User: The target is a PDZ domain-containing protein from Rotaria socialis, and the binder is a nanobody.

Target sequence: MSTYTMLHVTIQRDSNSVPWGFRMAGGRDHGGPLQIQTVNPNSLSERCGMRTNDYILRIGQISAEFLQHQEAHELIKRQSNVLDLILQRGAVPTTADYNSRANFPTHQPAQHRPPAHVVPQSQYQPPPQHHSSQVFI

Starting nanobody: QVKLEESGGGLVQAGGSLRLSCAASGSTDSIAIMGWFRQAPGKEREFVADINTDDGKTYYADSVKGRFTIYRDNYKNTVYLQMNSLKPEDTAVYYCNAEGPWPGGAYWGQGTQVTVSS

Here is the predicted structure of the unmutated complex.
């Protein structure tokens, strides 16, 4: 029985000053997968079919499965006029399943020359608890 | 787990056609989306096309719409990329990609070279 839907969402915008129209939560440093938290009404993201609670599996060519929150944010921010996402709707992984895999991440090289400053650059710190890290991306 | 094997690359004149194949083997029940990326020398890898293995829905990069067609063999876990009206700018290593649902993963082939001469 299918308990999930996989979606490819391609969001196009005319300039970098136009927001994509969503917020995300989660990340490896938060103990859970990256997930769409909100989608702004009438946004580019809404019109492309993004929904609250979708899980982000891939951002462009980079697996998002075990990215830290800030790594994912920076990766999305660096996208210019096109943001490609693979999303999963439904079949939510348990926290235990996620953390089991996150403790031994298999960050496979996608090919021989990955974008070096995206994946291996640094460990992101968790967002400060005292500041809102909600960003319309 | 899942192993992806590309074939069909080669040298072709501009305006010509090639068909790439990607065969998946192993635990293929975990695959939900299969597709292609490409990387030209000195450039970042870019999305080309993919297909949802459940409903057959396809997506294409704008640069290849109308020239490339992705389709799959329902019983062999094989996807094909038919590339028509090839241009020198299509020259790249083409990588097969497969994505599974949580807690799945991304799988990548080793790539096949496509070279389009003027």
């Amino acid at each position: 029985m299918s308990t999930y839907t996989m979606l490819h969402v391609t969001i196009q915008r005319d300039s970098n000053s136009v927001p994509w129209g969503f917020r995300m939560a989660g990340g490896r440093d938060h103990g859970g997968p990256l997930q769409i938290q909100t989608v702004n009404p009438n946004s580019l993201s809404e019109r492309c079919g993004m929904r609250t609670n979708d899980y982000i599996l891939r951002i462009g060519q980079i697996s998002a499965e075990f990215l830290q929150h800030q790594e994912a944010h920076e990766l999305i921010k660096r996208q210019s006029n096109v943001l490609d996402l693979i999303l999963q709707r439904g079949a939510v992984p348990t926290t235990a399943d996620y953390n089991s895999r996150a403790n031994f991440p298999t960050h496979q090289p996608a090919q021989h020359r990955p974008p070096a400053h995206v994946v291996p650059q640094s460990q992101y710190q968790p967002p400060p608890q005292h500041h809102s890290s909600q960003v319309f991306i | 787990q899942v192993k992806l094997e590309e074939s069909g690359g080669g040298l072709v004149q501009a305006g010509g056609s090639l068909r790439l194949s990607c065969a998946a083997s192993g635990s293929t029940d975990s695959i939900a989306i299969m597709g292609w990326f490409r990387q030209a020398p000195g450039k970042e890898r870019e999305f080309v096309a993919d297909i949802n293995t459940d409903d057959g829905k396809t997506y294409y990069a704008d640069s290849v719409k109308g020239r490339f067609t992705i389709y799959r063999d329902n019983y062999k876990n094989t996807v094909y990329l038919q590339m028509n009206s090839l241009k020198p700018e299509d020259t790249a290593v083409y990588y097969c990609n497969a994505e599974g649902p949580w807690p799945g993963g991304a799988y990548w082939g080793q790539g096949t070279q496509v070279t389009v001469s003027s």

How does this design sit on the target?

Advisor: All structures and outcomes here are computed, with no experiment to confirm them. Numbering is sequential along each chain, not an antibody scheme.

The binder covers the target's strands. In CDR1, A32 and I33 rest on target M6. In CDR2, N52 hydrogen-bonds to the M6 backbone, while D50 and Y59 hold target H8. Binder F37, D50, N97 and E99 surround target R58. Further along CDR3, P101 meets target Y4, W102 lies among target residues including L57, F66 and P93, and P103 reaches target R101.

User: Round 1 swaps P101→K, at the CDR3 proline resting on target Y4. Is that an upgrade?

Advisor: No, a predicted downgrade. The variant has no reliable pose, so the lysine's contacts are unknown. Proline's ring may both shape the loop and fit against the tyrosine, which a flexible, charged chain would do poorly. The starting design remains the parent, the best so far and the base for the next swap.

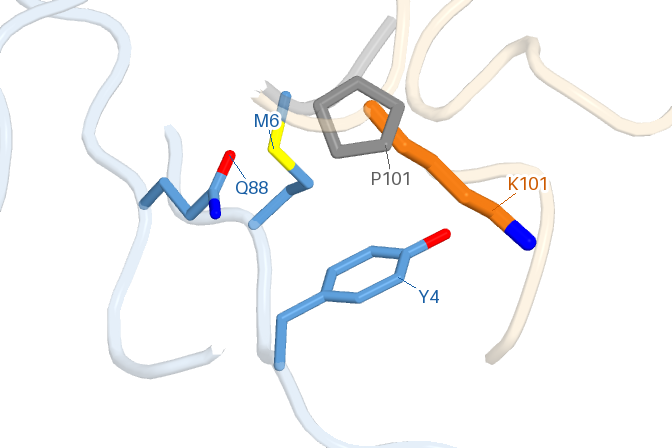
P101→K laid onto the parent's pose, with the old side chain gray, the new one orange and target Y4, M6 and Q88 blue. In every panel, a dashed line is a polar contact in that particular model; the text goes by what most predictions agree on, which may be fewer bonds.

User: In CDR3, E99 forms a salt bridge with target R58. Does E99→I make the binder stickier?

Advisor: Yes, stickier in the prediction, and this becomes the parent. I99 lies against target L57 and R58, the pose shifts, and binder P103 loses its backbone hydrogen bond to target R101. Nonpolar contact with the leucine and the arginine's carbon stem seems worth more here than the charge pair.

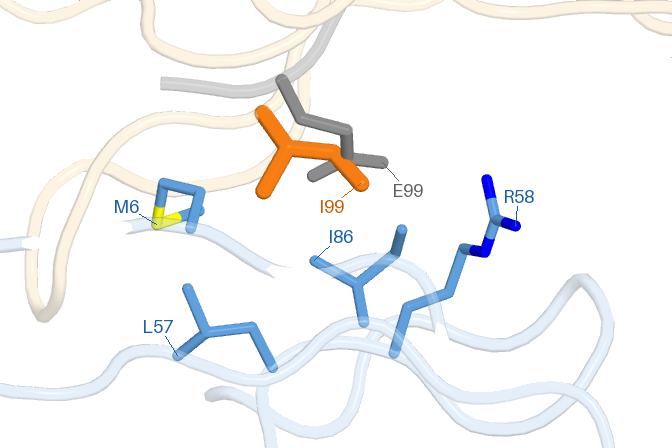
E99→I beside target M6, L57, R58 and I86.

User: Binder N52 bonds to the backbone of target M6, while Y107 in CDR3 has no lasting partner. Is the binder improved by N52→Y + Y107→L?

Advisor: It appears not; predicted binding worsens sharply, and no dependable pose emerges. Tyrosine may be too bulky to replace asparagine so near the target's strand, but the two swaps cannot be judged separately.

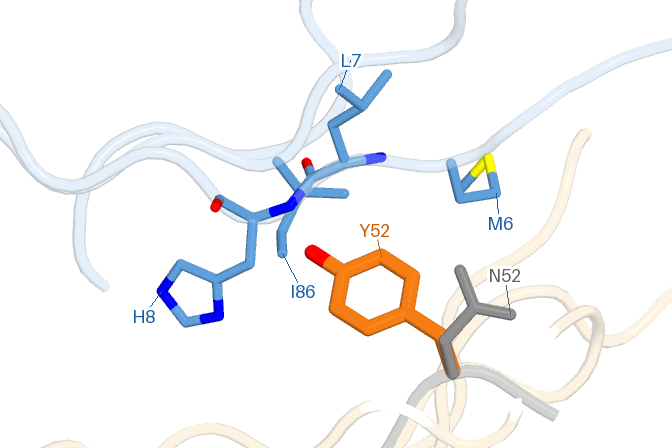
N52→Y laid onto the parent's pose, near target M6, L7, H8 and I86.

User: Binder D50 hydrogen-bonds to target H8, and P103 leans on target R101. With D50→Q + P103→S, would the binder hold on more firmly?

Advisor: No, it is expected to hold far less firmly, and its placement becomes uncertain. Glutamine is longer than aspartate and uncharged, while serine loosens the backbone. Either could be responsible.

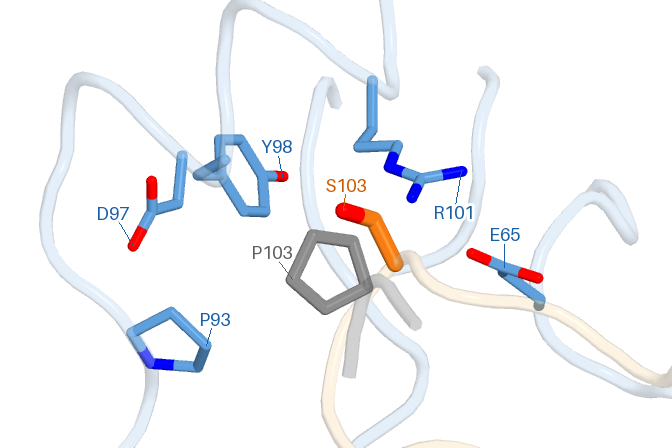
P103→S laid onto the parent's pose, near target E65, P93 and R101.

User: Round 5 changes only the CDR2 asparagine that bonds to target M6. Does N52→G reduce binding?

Advisor: Yes, it greatly reduces predicted binding, leaving no trustworthy pose. Glycine has no side chain to reach the target's backbone, so that hydrogen bond probably matters, though added loop flexibility could also hurt.

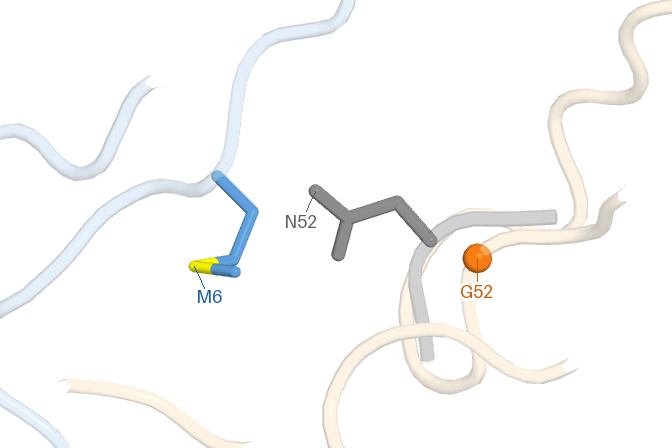
N52→G beside target M6.

User: Is P101→L, at the binder's contact with target Y4, an upgrade?

Advisor: No, a large predicted downgrade, with no clear placement. Nonpolar leucine fails as well as charged lysine, which suggests that proline's shape counts for more than its greasiness.

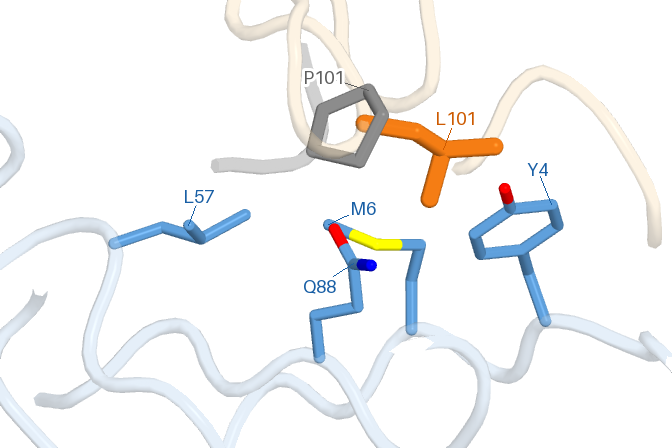
P101→L with target Y4, M6, L57 and Q88.

User: D54 in CDR2 makes no regular contact with the target. Does D54→S make the binder stickier?

Advisor: No, less sticky as modelled. Serine finds no partner either, although the pose shifts and binder P103 regains its backbone bond to target R101. The contacts do not explain this loss.

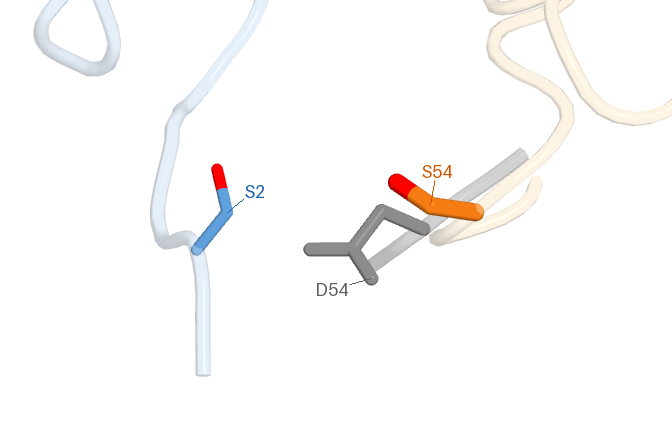
D54→S with target S2.

User: W102 in CDR3 touches target P33, E65, P93 and Y98, and its backbone bonds to target Q88. Is the binder improved by W102→L?

Advisor: It appears not; computed binding falls steeply, and the pose is unresolved. Leucine is probably too small to span the surface that tryptophan's broad rings cover.

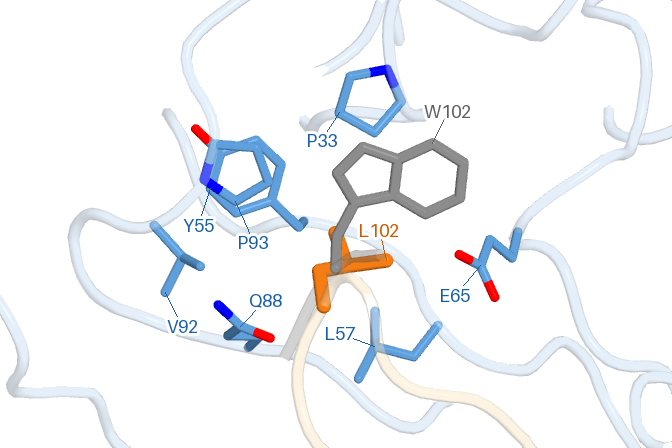
W102→L among target P33, Y55, L57, E65, Q88 and P93.

User: Binder G100 grazes target M6 and L57, and its neighbour P101 sits on target Y4. Would G100→V + P101→Y give a firmer hold?

Advisor: No, a much weaker predicted hold, without a credible pose. Glycine followed by proline can make a turn that bulkier residues disfavor, so CDR3 may lose its shape. Losing the proline could be enough by itself.

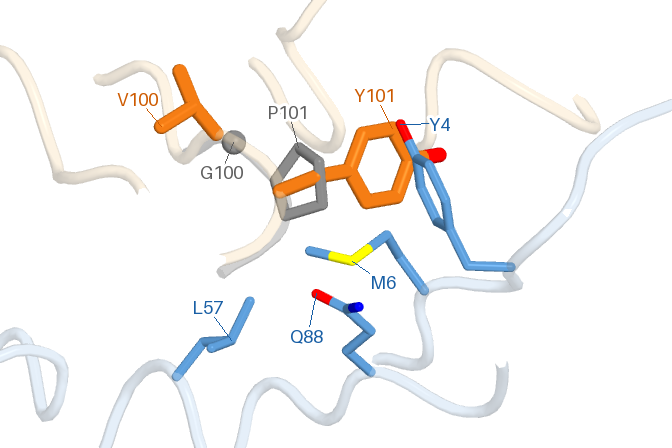
G100→V + P101→Y laid onto the parent's pose, near target Y4, M6, L57 and Q88.

User: In CDR3, P103 rests on target R101, and A106 only brushes target S63, E65 and Q121. Does P103→F + A106→D reduce binding?

Advisor: No, it greatly increases predicted binding, and both swaps join I99 in the parent. In a shifted pose, F103 nestles against target F66, P93, D97 and R101, and its backbone bonds to target E65. D106 forms a salt bridge with target R58. Both the wider aromatic contact and the charge pair plausibly help, but this round cannot divide the credit.

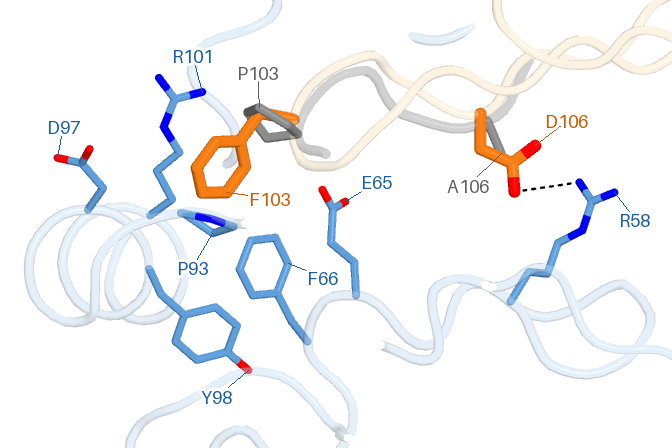
P103→F + A106→D with the old binder laid onto the new pose, near target R58, E65, F66, P93 and R101.

User: F103→P restores proline where the binder's ring meets target F66, P93, D97 and R101, while keeping D106. Is that an upgrade?

Advisor: No, a computed downgrade. Proline keeps only the contact with target R101, and as the pose moves, binder W102 trades target P33 for F66. This isolates a contribution from phenylalanine, probably through its larger surface.

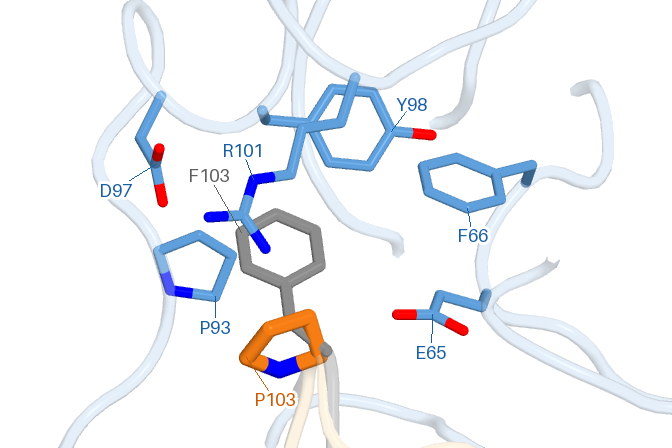
F103→P with target E65, F66, P93, D97 and R101.

User: Y59 in CDR2 lies against target H8 and bonds to its backbone. Does Y59→R make the binder stickier?

Advisor: No, it is predicted to be less sticky. Arginine still touches H8, but the hydrogen bond is gone. Tyrosine's rigid ring likely positions its hydroxyl in a way the flexible arginine cannot copy.

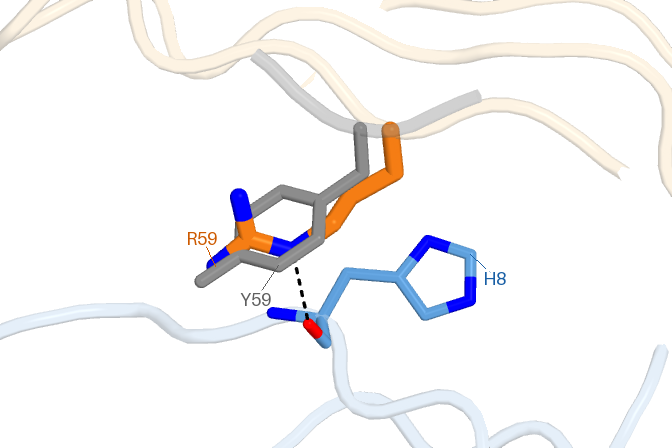
Y59→R beside target H8.

User: Binder N52 bonds to target M6, and F103 covers the patch around target F66 and P93. Is the binder improved by N52→G + F103→V?

Advisor: It appears not; modelled binding is far worse, with no reliable placement. N52→G is already costly alone in round 5, so valine's share is unknown, though it offers less surface than phenylalanine.

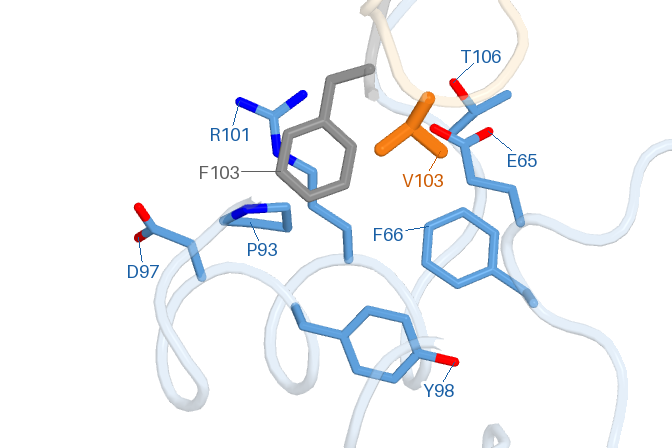
F103→V laid onto the parent's pose, near target E65, F66, P93 and R101.

User: In CDR3, N97 hydrogen-bonds to target R58, and G100 skims target M6 and L57. With N97→R + G100→R, would the binder hold more firmly?

Advisor: No, far less firmly by prediction, and the complex has no settled arrangement. The new arginines may repel target R58 or crowd the interface, and neither is tested alone.

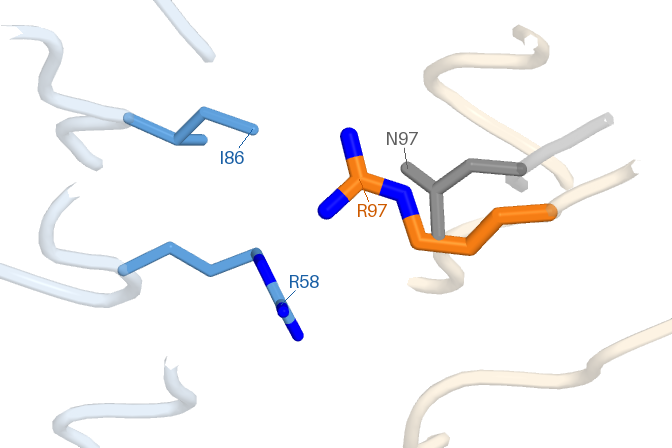
N97→R beside target R58 and I86.

User: A32 in CDR1 touches target M6, and D50 in CDR2 bonds to target H8. Does A32→L + D50→S reduce binding?

Advisor: Yes, it reduces predicted binding severely. In a shifted pose, L32 reaches target Y4 as well as M6, and binder D62 settles against target Q12. But S50 hardly reaches H8, and binder Y59 loses its bond to the H8 backbone. The loosened grip on that histidine is a likely cause, though the leucine may contribute.

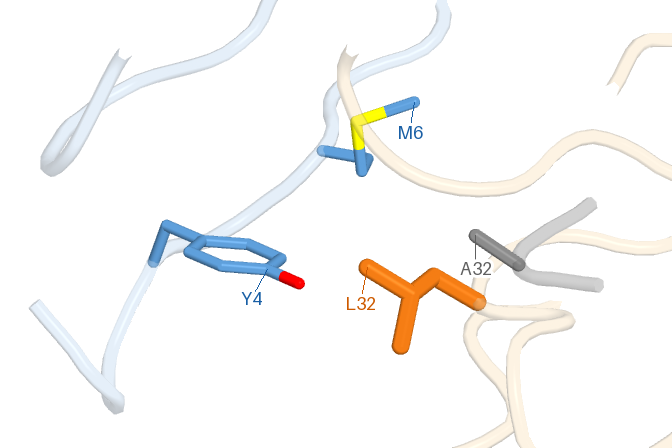
A32→L beside target Y4 and M6.

User: Binder D106 pairs with target R58, while Y107 lightly touches target A110 and H112. Is D106→V + Y107→N an upgrade?

Advisor: No, a major predicted downgrade. V106 rests on target S63 with no salt bridge, and N107 has no stable contact. That fits a useful role for the negative charge, although the tyrosine's removal is not ruled out.

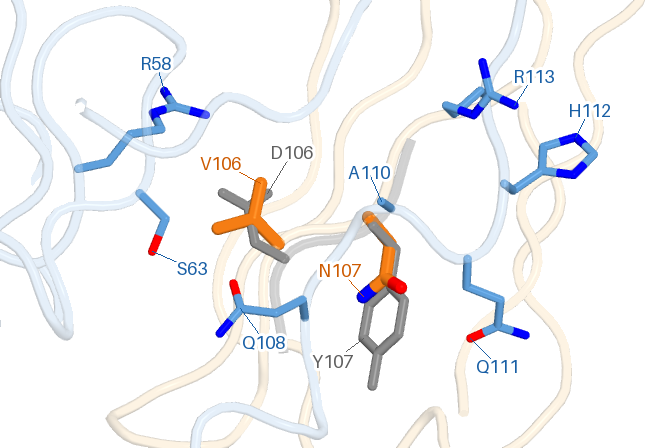
D106→V + Y107→N with target R58, S63, A110 and H112.

User: P101→G removes the binder's ring from against target Y4. Does it make the binder stickier?

Advisor: No, less sticky in the prediction. Glycine makes only glancing contact with target Y4, M6, L57 and Q88, while the pose shifts and binder F103 picks up target Y98. As with the larger replacements, proline's fit and stiffness seem to be missed.

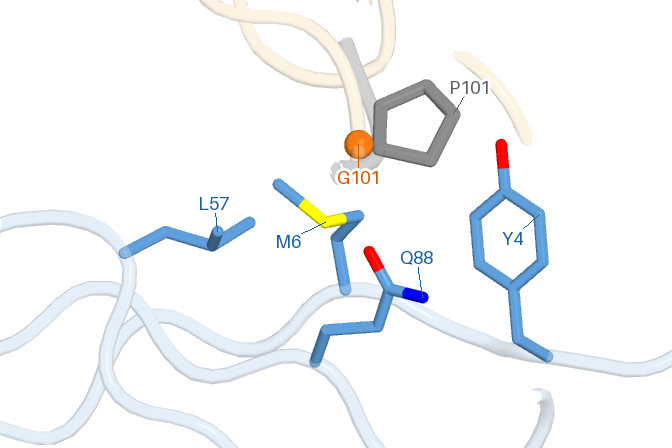
P101→G with target Y4, M6, L57 and Q88.

User: G104 in CDR3 has no consistent target contact. Is the binder improved by G104→L?

Advisor: It appears so; predicted binding improves, and the swap is kept. Leucine makes no lasting contact itself. However, binder W102 leaves target P33, L57 and E65, meets target D97 and R101, and hydrogen-bonds to the backbone of target A91. Replacing glycine may restrict the loop and so reseat the tryptophan.

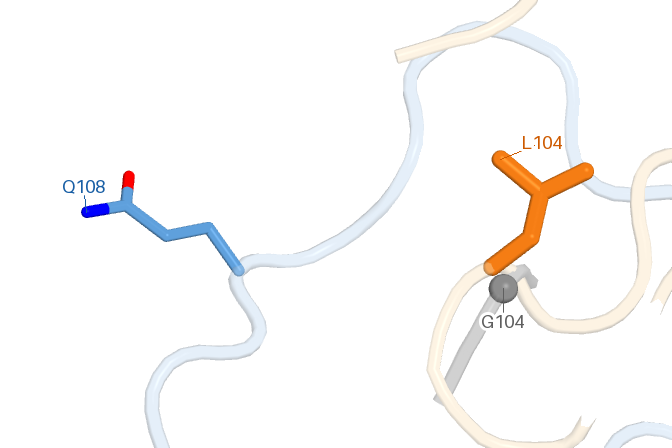
G104→L with target Q108.

User: Which design is best overall?

Advisor: The one carrying E99→I + P103→F + G104→L + A106→D. It is predicted to bind far better than the start, with a confidently modelled interface.

Final nanobody: QVKLEESGGGLVQAGGSLRLSCAASGSTDSIAIMGWFRQAPGKEREFVADINTDDGKTYYADSVKGRFTIYRDNYKNTVYLQMNSLKPEDTAVYYCNAIGPWFLGDYWGQGTQVTVSS

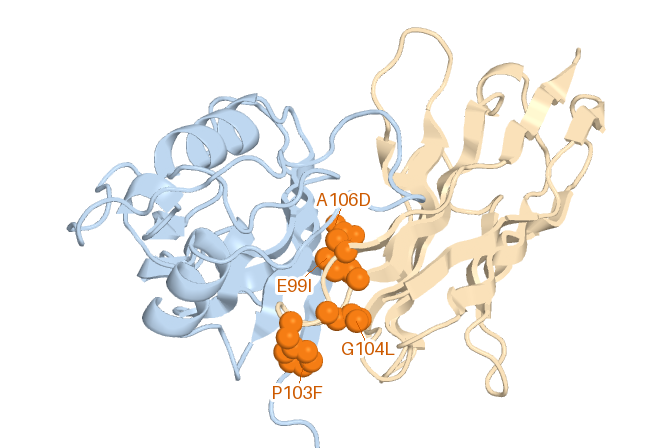
The final complex, with the target pale blue, the binder pale orange and side chains that differ from the start as orange spheres.

User: What does this target want from a binder?

Advisor: Along the target strand bearing M6 and H8, the predictions favor precise hydrogen bonds from binder D50, N52 and Y59, flanked by nonpolar A32, I33 and F47. Around target R58, they favor a mixture from the binder: nonpolar I99 beside F37, a neutral hydrogen bond from N97, and probably a negative charge at 106.

At the tip of CDR3, they favor proline at 101, tryptophan at 102, phenylalanine at 103 and leucine over glycine at 104. The aromatic residues' exact partners are less certain, since F103 lies against target Y4 in the final model, away from its earlier patch.

They disfavor replacing binder P101, shrinking either aromatic at the tip, or giving up the CDR2 hydrogen bonds. Arginines near target R58 also look risky, on the evidence of one paired swap. Even positions without steady contacts need care, as binder 54 and 104 both change predicted binding.